# Mutations in a nanobody directed at a phage tail protein

A valine in one strand of the target, a phage tail protein, gave the binding site its most distinctive feature: its backbone was hydrogen-bonded directly to the backbone of the nanobody's CDR3 loop. All structures and outcomes described here were predicted by computer, and none was measured in the laboratory.

Target sequence: MQDIIFNWIRGDDEAETLVFTEENGEPLDFTGSRFDCDIVPFGSTSEKIHLSTDNQGILISGNEVSLIIAHEQTENVTWKEARFDLQQTTPDGKIKTWCNGKVRLQHDITRRV

Starting nanobody sequence: EVQVVESGGGLVQPGGSLRLSCAASGFPSGSNIATLAWYRQAPGNQHERVAIIIVLDYTLYPDSVKGRFTISRDNAKNTGYLQMNSLKSEDTAVYYCARGGPLGGGIILEYYWGQGTQVTVSS

In silico complex, binder last:
Amino acid sequence: MQDIIFNWIRGDDEAETLVFTEENGEPLDFTGSRFDCDIVPFGSTSEKIHLSTDNQGILISGNEVSLIIAHEQTENVTWKEARFDLQQTTPDGKIKTWCNGKVRLQHDITRRV
Amino acid sequence: EVQVVESGGGLVQPGGSLRLSCAASGFPSGSNIATLAWYRQAPGNQHERVAIIIVLDYTLYPDSVKGRFTISRDNAKNTGYLQMNSLKSEDTAVYYCARGGPLGGGIILEYYWGQGTQVTVSS
């Protein structure tokens, strides 16, 4: 499992796409699965961000999984680093963690009023 | 070898339009464009992402271009596009296509970049 680093700007709309294949290069198919991703700041859980297929923070197409961060979710946070993992729940209820990593959040200079 | 080539730049008057193309070759057979982004860089500035398209054709634009720029892709032609309307002098920059490519066993989508195409908006 690779350690992933996302470099985001606080208050920007951000998107990341992850692509999963089997070891032989065959694409996986995540149709019907639920995905969840908690982004938890180092030192605080009160500013946690939860992305999921249910809240449209995660989109799935075949073996491709995109994370979508709306600007509102980061525009007022104080943290600069967070950790995350990405978890699948299959249609039959089995659970698998596919990856983990960190978010490094650059604080924006321009603020929206 | 993998190649990404931008085209369609040029000189245009304020209020004009340009359509940039991002043609890719050398990717494995059956590869789709998982993610495509357009960046621009003016002299003295950092790269700015002006459009991204991801799974299910979900798109994001910064406020500076929202409503004026439209990203799209044609997987059958392995080509991406940026339609730029209502161009302003502030849009003058070199525009780069970043095309997501096949993964060499990793999870993170690797981007392949072109050499850039100059867009100049001037009277």

Residues were numbered sequentially along each chain, not by an antibody convention. The target valine, Val19, paired with binder Ile107, which also hydrogen-bonded through its backbone to target Gln2 and lay against Ile4, Leu18, Phe20 and Cys99. In the binder's CDR2, Ile54, Val55 and Tyr58 covered a strand surface that included target Leu59, Ser61, Glu64, Ser66 and Ile68. Binder Leu60 and Arg49 met the acidic target pair Asp13 and Glu14, while binder Thr35 hydrogen-bonded to target Thr17. Each variant was built from, and compared with, the best design at that point, termed the incumbent.

1. V55I, L103E and I108R together left the modelled interaction about as strong as before. The larger binder Ile55 added contacts with target Ile60, Val65 and Ser66, while Glu103 only grazed target Thr21. Binder Arg108 exchanged packing on target Ile4 for a salt bridge with Glu16 and a hydrogen bond to the Ile5 backbone. The added contacts brought no net benefit, and the starting design remained the incumbent.

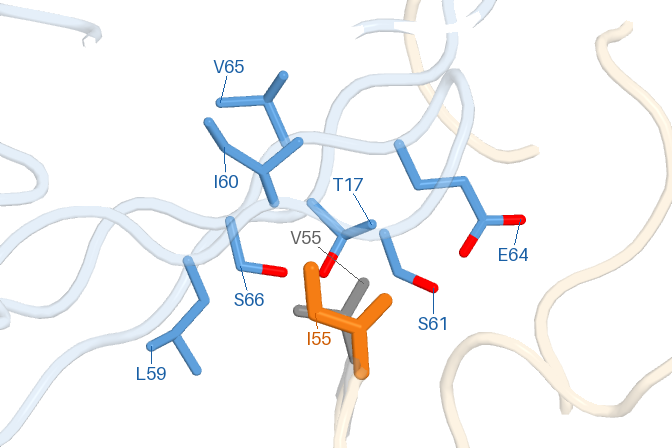
V55I near target Thr17, Leu59, Ser61 and Ser66, with the old side chain gray, the new one orange and target residues blue. Only one of the repeated predictions is pictured each time, with dashes for its possible hydrogen bonds; the discussion ignores those that don't recur across predictions.

2. With Y58M, L103I and G106S, the modelled interaction became weaker. Binder Met58 touched target Leu59 and Ile68 as the tyrosine had, Ile103 found no lasting partner, and Ser106 brushed target Val19 and Thr21. A flexible methionine may have covered the hydrophobic pair less well than a ring, or the loop may have needed its glycine; the contacts did not settle this.

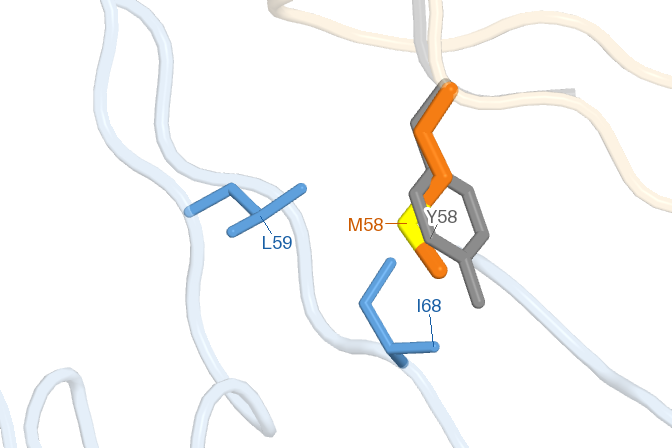
Y58M beside target Leu59 and Ile68.

3. T35S and V55H made the modelled interaction much weaker, and the nanobody could no longer be placed reliably. Binder Thr35 had hydrogen-bonded to target Thr17, and Val55 had rested on target Leu59, Ser61 and Glu64. Because serine retains a hydroxyl, the bulkier, more polar histidine was a plausible cause, but neither mutation was examined alone.

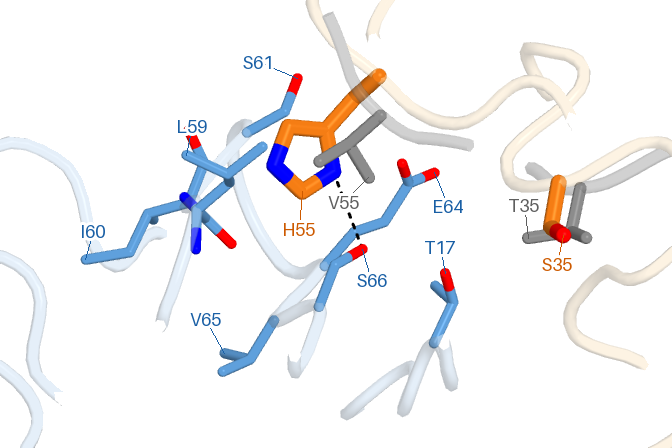
V55H and T35S with target Thr17, Leu59, Ser61 and Glu64.

4. The single mutation L60R greatly weakened the modelled interaction. Binder Leu60 had lain against target Asp13 and Glu14, so a positive charge might have seemed a good match, yet no dependable binding orientation emerged. The position probably called for leucine's compact nonpolar shape more than for a complementary charge, which binder Arg49 already supplied to target Glu14.

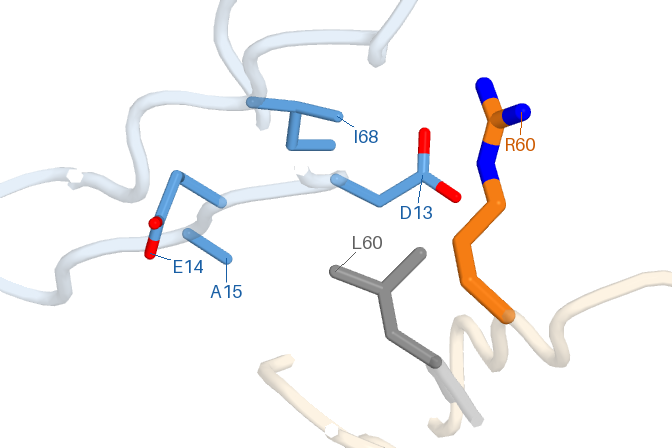
L60R with target Asp13, Glu14, Ala15 and Ile68.

5. Combining Y58W, L60E and I107S gave a far weaker modelled interaction, with an uncertain binding geometry. Binder Glu60 could have been repelled by target Asp13 and Glu14, and Ser107 offered little to the hydrophobic patch around target Leu18 and Phe20. Tryptophan also enlarged the ring that had faced target Leu59 and Ile68. Any of the three could have contributed.

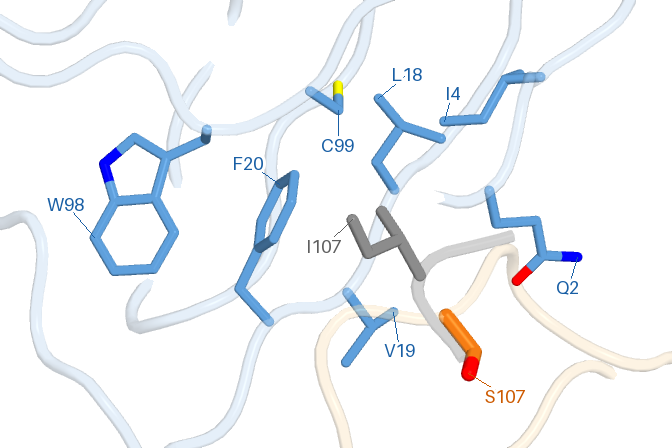
I107S among target Ile4, Leu18, Val19, Phe20 and Cys99.

6. The variant carrying L60D, L103R and I108L showed a much weaker modelled interaction and yielded no trustworthy complex. In the incumbent, binder Leu103 had no regular contact and Ile108 touched target Ile4. The likeliest chemical problem was Asp60, which put a negative charge where leucine had met two acidic target residues.

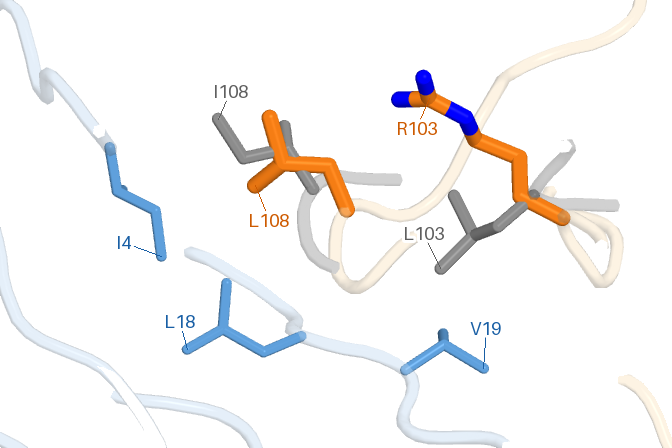
I108L and L103R with target Ile4, Leu18 and Val19.

7. On its own, I108L left the strength of the modelled interaction essentially unchanged. Binder Leu108 lost the packing on target Ile4 and only skimmed nearby residues, while binder Leu56 and Leu109 gained contacts with target Leu59 and Val19, respectively. The mutation was not retained, but its neutrality suggested that the preceding loss had involved L60D or L103R.

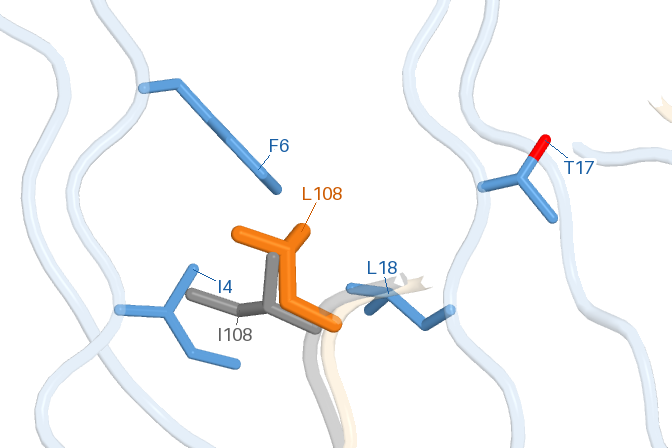
I108L near target Ile4, Phe6, Thr17 and Leu18.

8. After Y58L, L60V and I107S, the modelled interaction was much weaker and the nanobody's position was unresolved. Each mutation shrank a side chain that had lain against the target. Lost nonpolar surface at several points was a reasonable explanation, although the individual effects could not be separated.

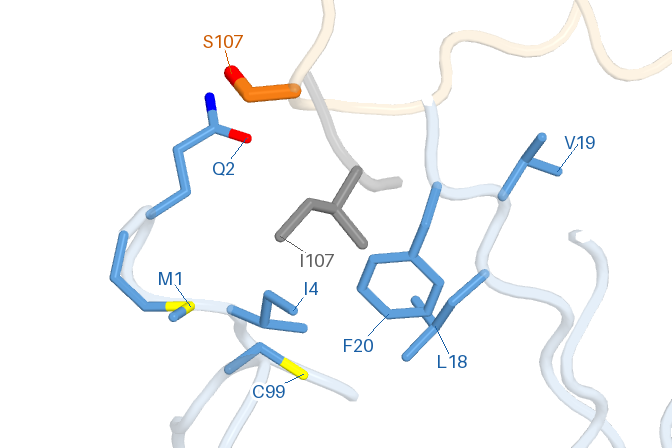
I107S, with the variant superimposed on the earlier design's pose, near target Ile4, Leu18, Val19 and Phe20.

9. V55W with I107K weakened the modelled interaction sharply, leaving no credible arrangement of the two proteins. Tryptophan may have been too large for the space that binder Val55 occupied beside target Leu59, Ser61 and Glu64. Lysine, in turn, would have brought a charge to the nonpolar patch formed by target Ile4, Leu18 and Phe20.

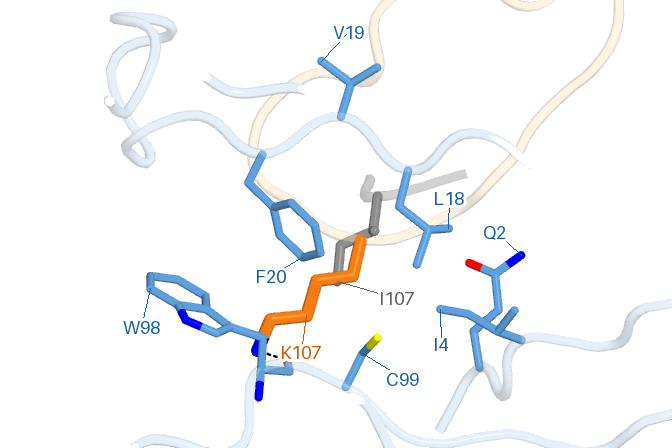
I107K with target Ile4, Leu18, Phe20 and Cys99.

10. N32R, I107P and I108L made the modelled interaction stronger. Binder Arg32 formed a salt bridge with target Glu64, where asparagine had made no stable contact. Pro107 gave up target Gln2, Ile4 and Cys99 but kept Leu18, Phe20 and the backbone bond to Val19. Binder Leu108 lay against target Ile4, and Leu109 gained target Val19. The new charge pair and a stiffer loop may both have helped. This variant became the incumbent, with all three mutations carried forward.

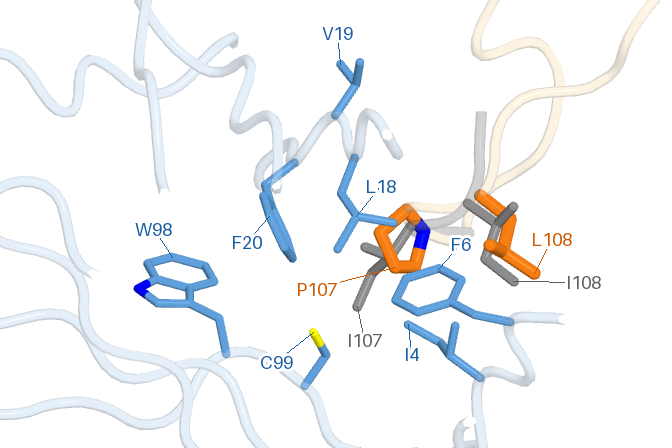
I107P and I108L beside target Ile4, Leu18, Val19 and Phe20.

11. L56F produced a much weaker modelled interaction. Binder Phe56 kept the leucine's contact with target Ser61 and added Ile60, but binder Ile54 and Val55 both lost their packing on target Ser66. The larger ring appeared to gain its own contact at the cost of unseating its CDR2 neighbours.

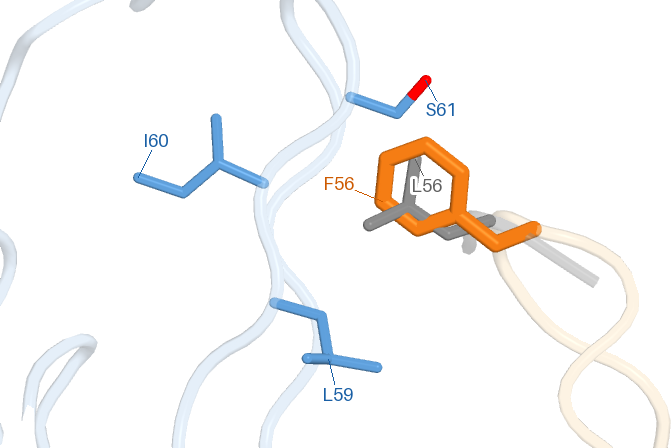
L56F next to target Leu59, Ile60 and Ser61.

12. The modelled interaction grew stronger with L103R, which was kept in the new incumbent. Neither leucine nor arginine at this binder position touched the target consistently, so the contacts did not explain the gain. Longer-range attraction to the acidic target was one possibility. The result also pointed further toward L60D as the problem in variant 6, although the background differed.

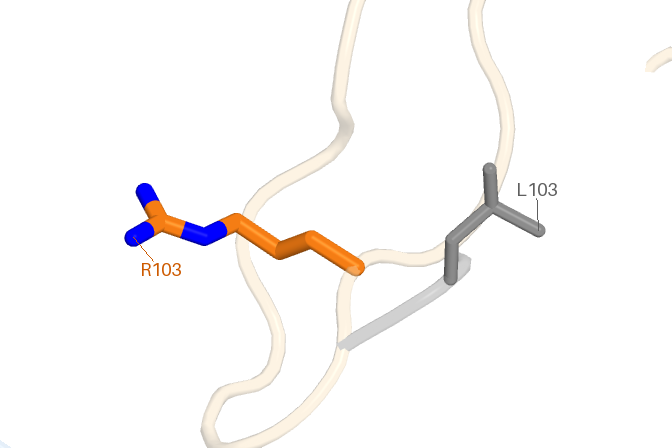
L103R, with no target residue near enough to be shown.

13. Y58L alone left the modelled interaction far weaker. Binder Leu58 still reached target Leu59 and Ile68, while in CDR3, Pro102 lost its contact with target Val19. Reaching the same partners was evidently insufficient; the broad tyrosine side chain may have seated the nanobody in a way that leucine could not.

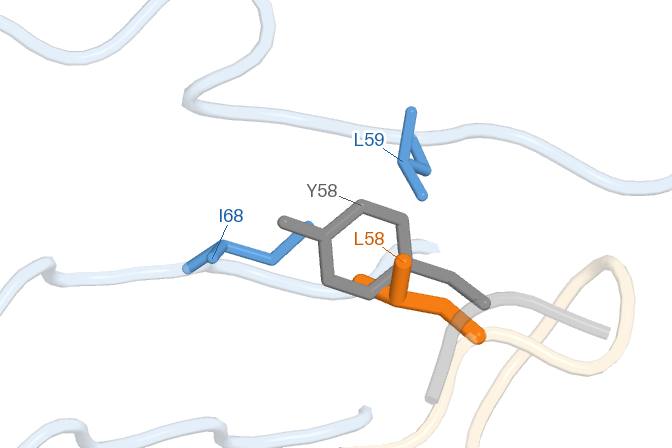
Y58L alongside target Leu59 and Ile68.

14. When R32H and L60H were introduced, the modelled interaction weakened greatly and no reliable pose remained. Histidine is shorter than arginine and mostly uncharged at neutral pH, so it probably could not sustain the salt bridge to target Glu64. At binder position 60, a polar ring replaced the leucine that had rested on target Asp13. Either change might have sufficed.

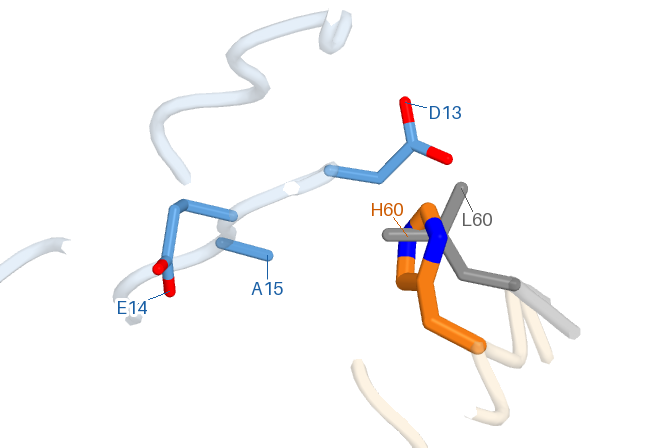
L60H near target Asp13, Glu14 and Ala15.

15. Pairing I54T with Y58F resulted in a much weaker modelled interaction, too uncertain in geometry for contacts to be assigned. Threonine put a hydroxyl where binder Ile54 had met target Ala15, Ser66 and Ile68, and phenylalanine removed one from the ring facing target Leu59 and Ile68. Both changes were chemically modest, suggesting that this part of CDR2 was sensitive to polarity or shape.

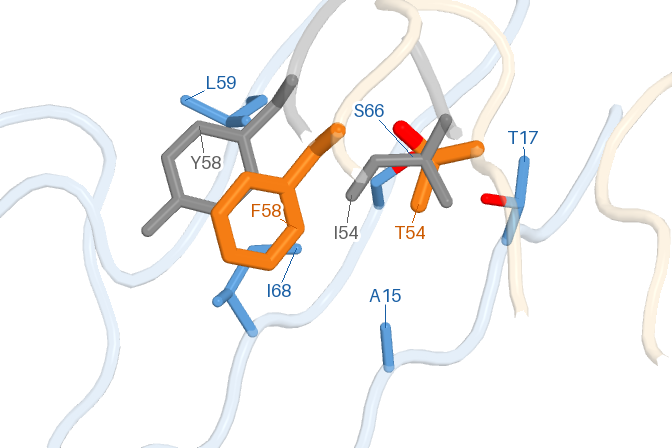
I54T and Y58F with target Ala15, Leu59, Ser66 and Ile68.

16. G106Y weakened the modelled interaction. Binder Gly106 had grazed target Gln2, and tyrosine, despite its size, made only glancing contact with Val19 and Thr21. Binder Pro107 gained target Ile4, but Leu56 lost target Ser61. As with serine in variant 2, a side chain here may have restricted the loop while adding little packing.

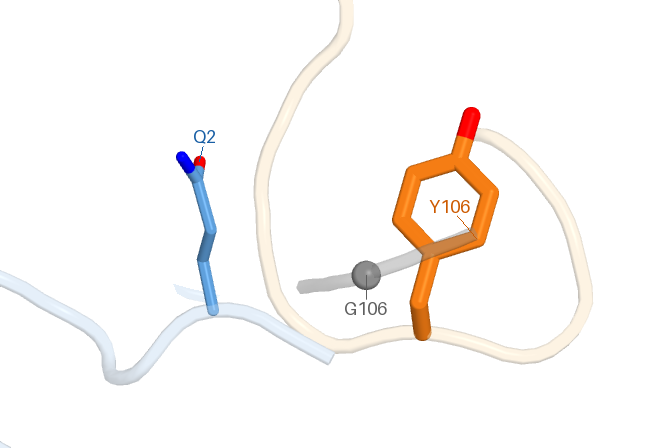
G106Y and target Gln2.

17. With I54V and G104P, the modelled interaction became stronger, and both mutations passed into the incumbent. The smaller binder Val54 kept target Ser66 but released Ala15 and Ile68, while Val55 gained packing on target Val65 and a backbone hydrogen bond to Ser66. Binder Pro104, like the glycine, had no persistent contact. Trimming position 54 may have let CDR2 settle closer, and proline may have steadied CDR3, but neither effect was isolated.

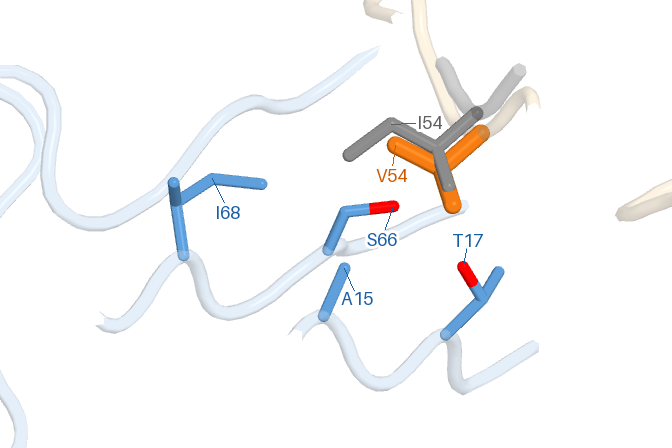
I54V among target Ala15, Thr17, Ser66 and Ile68.

18. L56F, P102Y and R103Y made the modelled interaction far weaker. Contacts were gained: binder Phe56 lay against target Leu59, Ile60 and Ser61, Tyr103 made a backbone hydrogen bond to target Thr21, and Thr35 bonded to target Thr17. However, binder Tyr102 scarcely reached target Val19, where proline had packed, and Val55 lost target Ile60, Val65 and its bond to Ser66. As in variant 11, phenylalanine seemed to displace neighbouring CDR2 residues, though the tyrosines may have contributed.

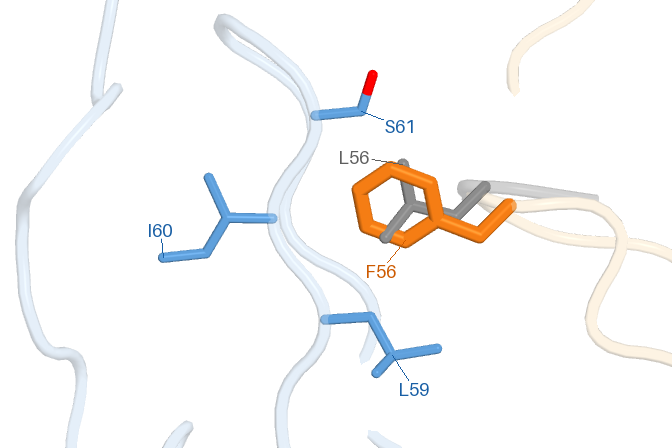
L56F with target Leu59, Ile60 and Ser61.

19. Y58F and P107D led to a much weaker modelled interaction. Binder Phe58 retained target Leu59 and Ile68, but Asp107 lost the proline's packing on target Leu18 and Phe20 and the backbone bond to Val19. Binder Val55 and Pro102 also lost contacts, while Leu60 and Leu108 gained some. A carboxylate probably suited the hydrophobic patch poorly, although a cost from removing the tyrosine hydroxyl could not be excluded.

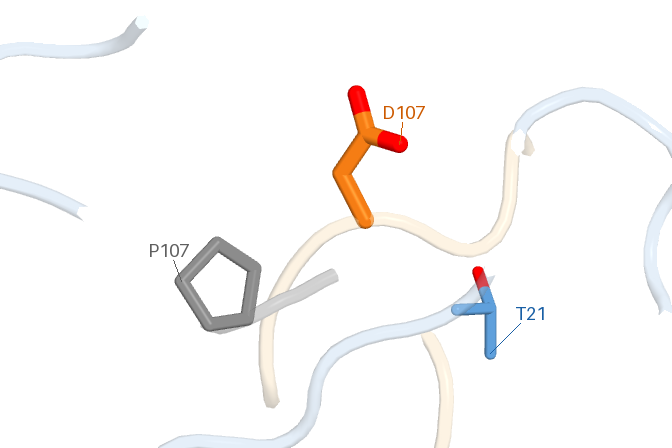
P107D near target Thr21, with the previous binder superimposed on the new pose.

The best design overall was variant 17, which carried N32R, I54V, L103R, G104P, I107P and I108L. Its modelled interaction was much stronger than that of the starting nanobody, and its interface was predicted with confidence.

Final nanobody sequence: EVQVVESGGGLVQPGGSLRLSCAASGFPSGSRIATLAWYRQAPGNQHERVAIIVVLDYTLYPDSVKGRFTISRDNAKNTGYLQMNSLKSEDTAVYYCARGGPRPGGPLLEYYWGQGTQVTVSS

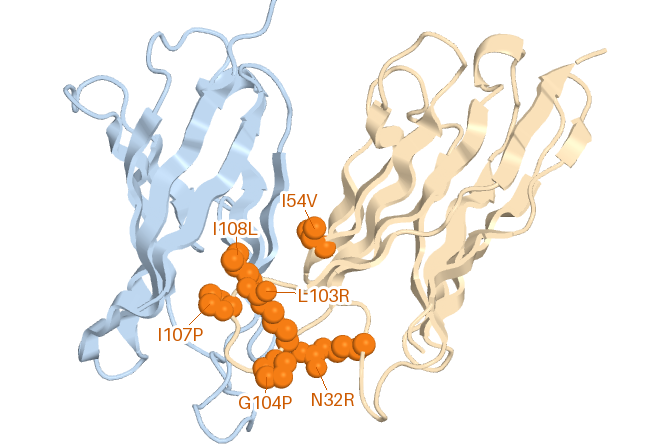
The whole final complex, with the target pale blue, the binder pale orange and side chains that differ from the start as orange spheres.

The predictions favored a binder that combined backbone hydrogen bonds to the target's strands with closely fitted nonpolar side chains. In CDR3, this meant proline or isoleucine at 107, paired with target Val19 and covering Leu18 and Phe20, supported by binder Pro102, Leu108 and Leu109. In CDR2, it meant small branched residues at 54 and 55 against target Ser66, tyrosine at 58 over target Leu59 and Ile68, and leucine at 60 against target Asp13 and Glu14. Binder Arg32 and Arg49 supplied salt bridges to target Glu64 and Glu14, respectively, and arginine at 103 was favored without any firm contact.

The predictions argued against phenylalanine at binder position 56, leucine at 58, arginine at 60 and tyrosine at 106. Every other replacement of Tyr58 or Leu60, rings at 55, and polar or charged residues at 107 also accompanied weaker modelled interactions, though only in combination with other mutations. Overall, they favored preserving the close fit of CDR2 and CDR3 against the target's strands over adding contacts with larger side chains.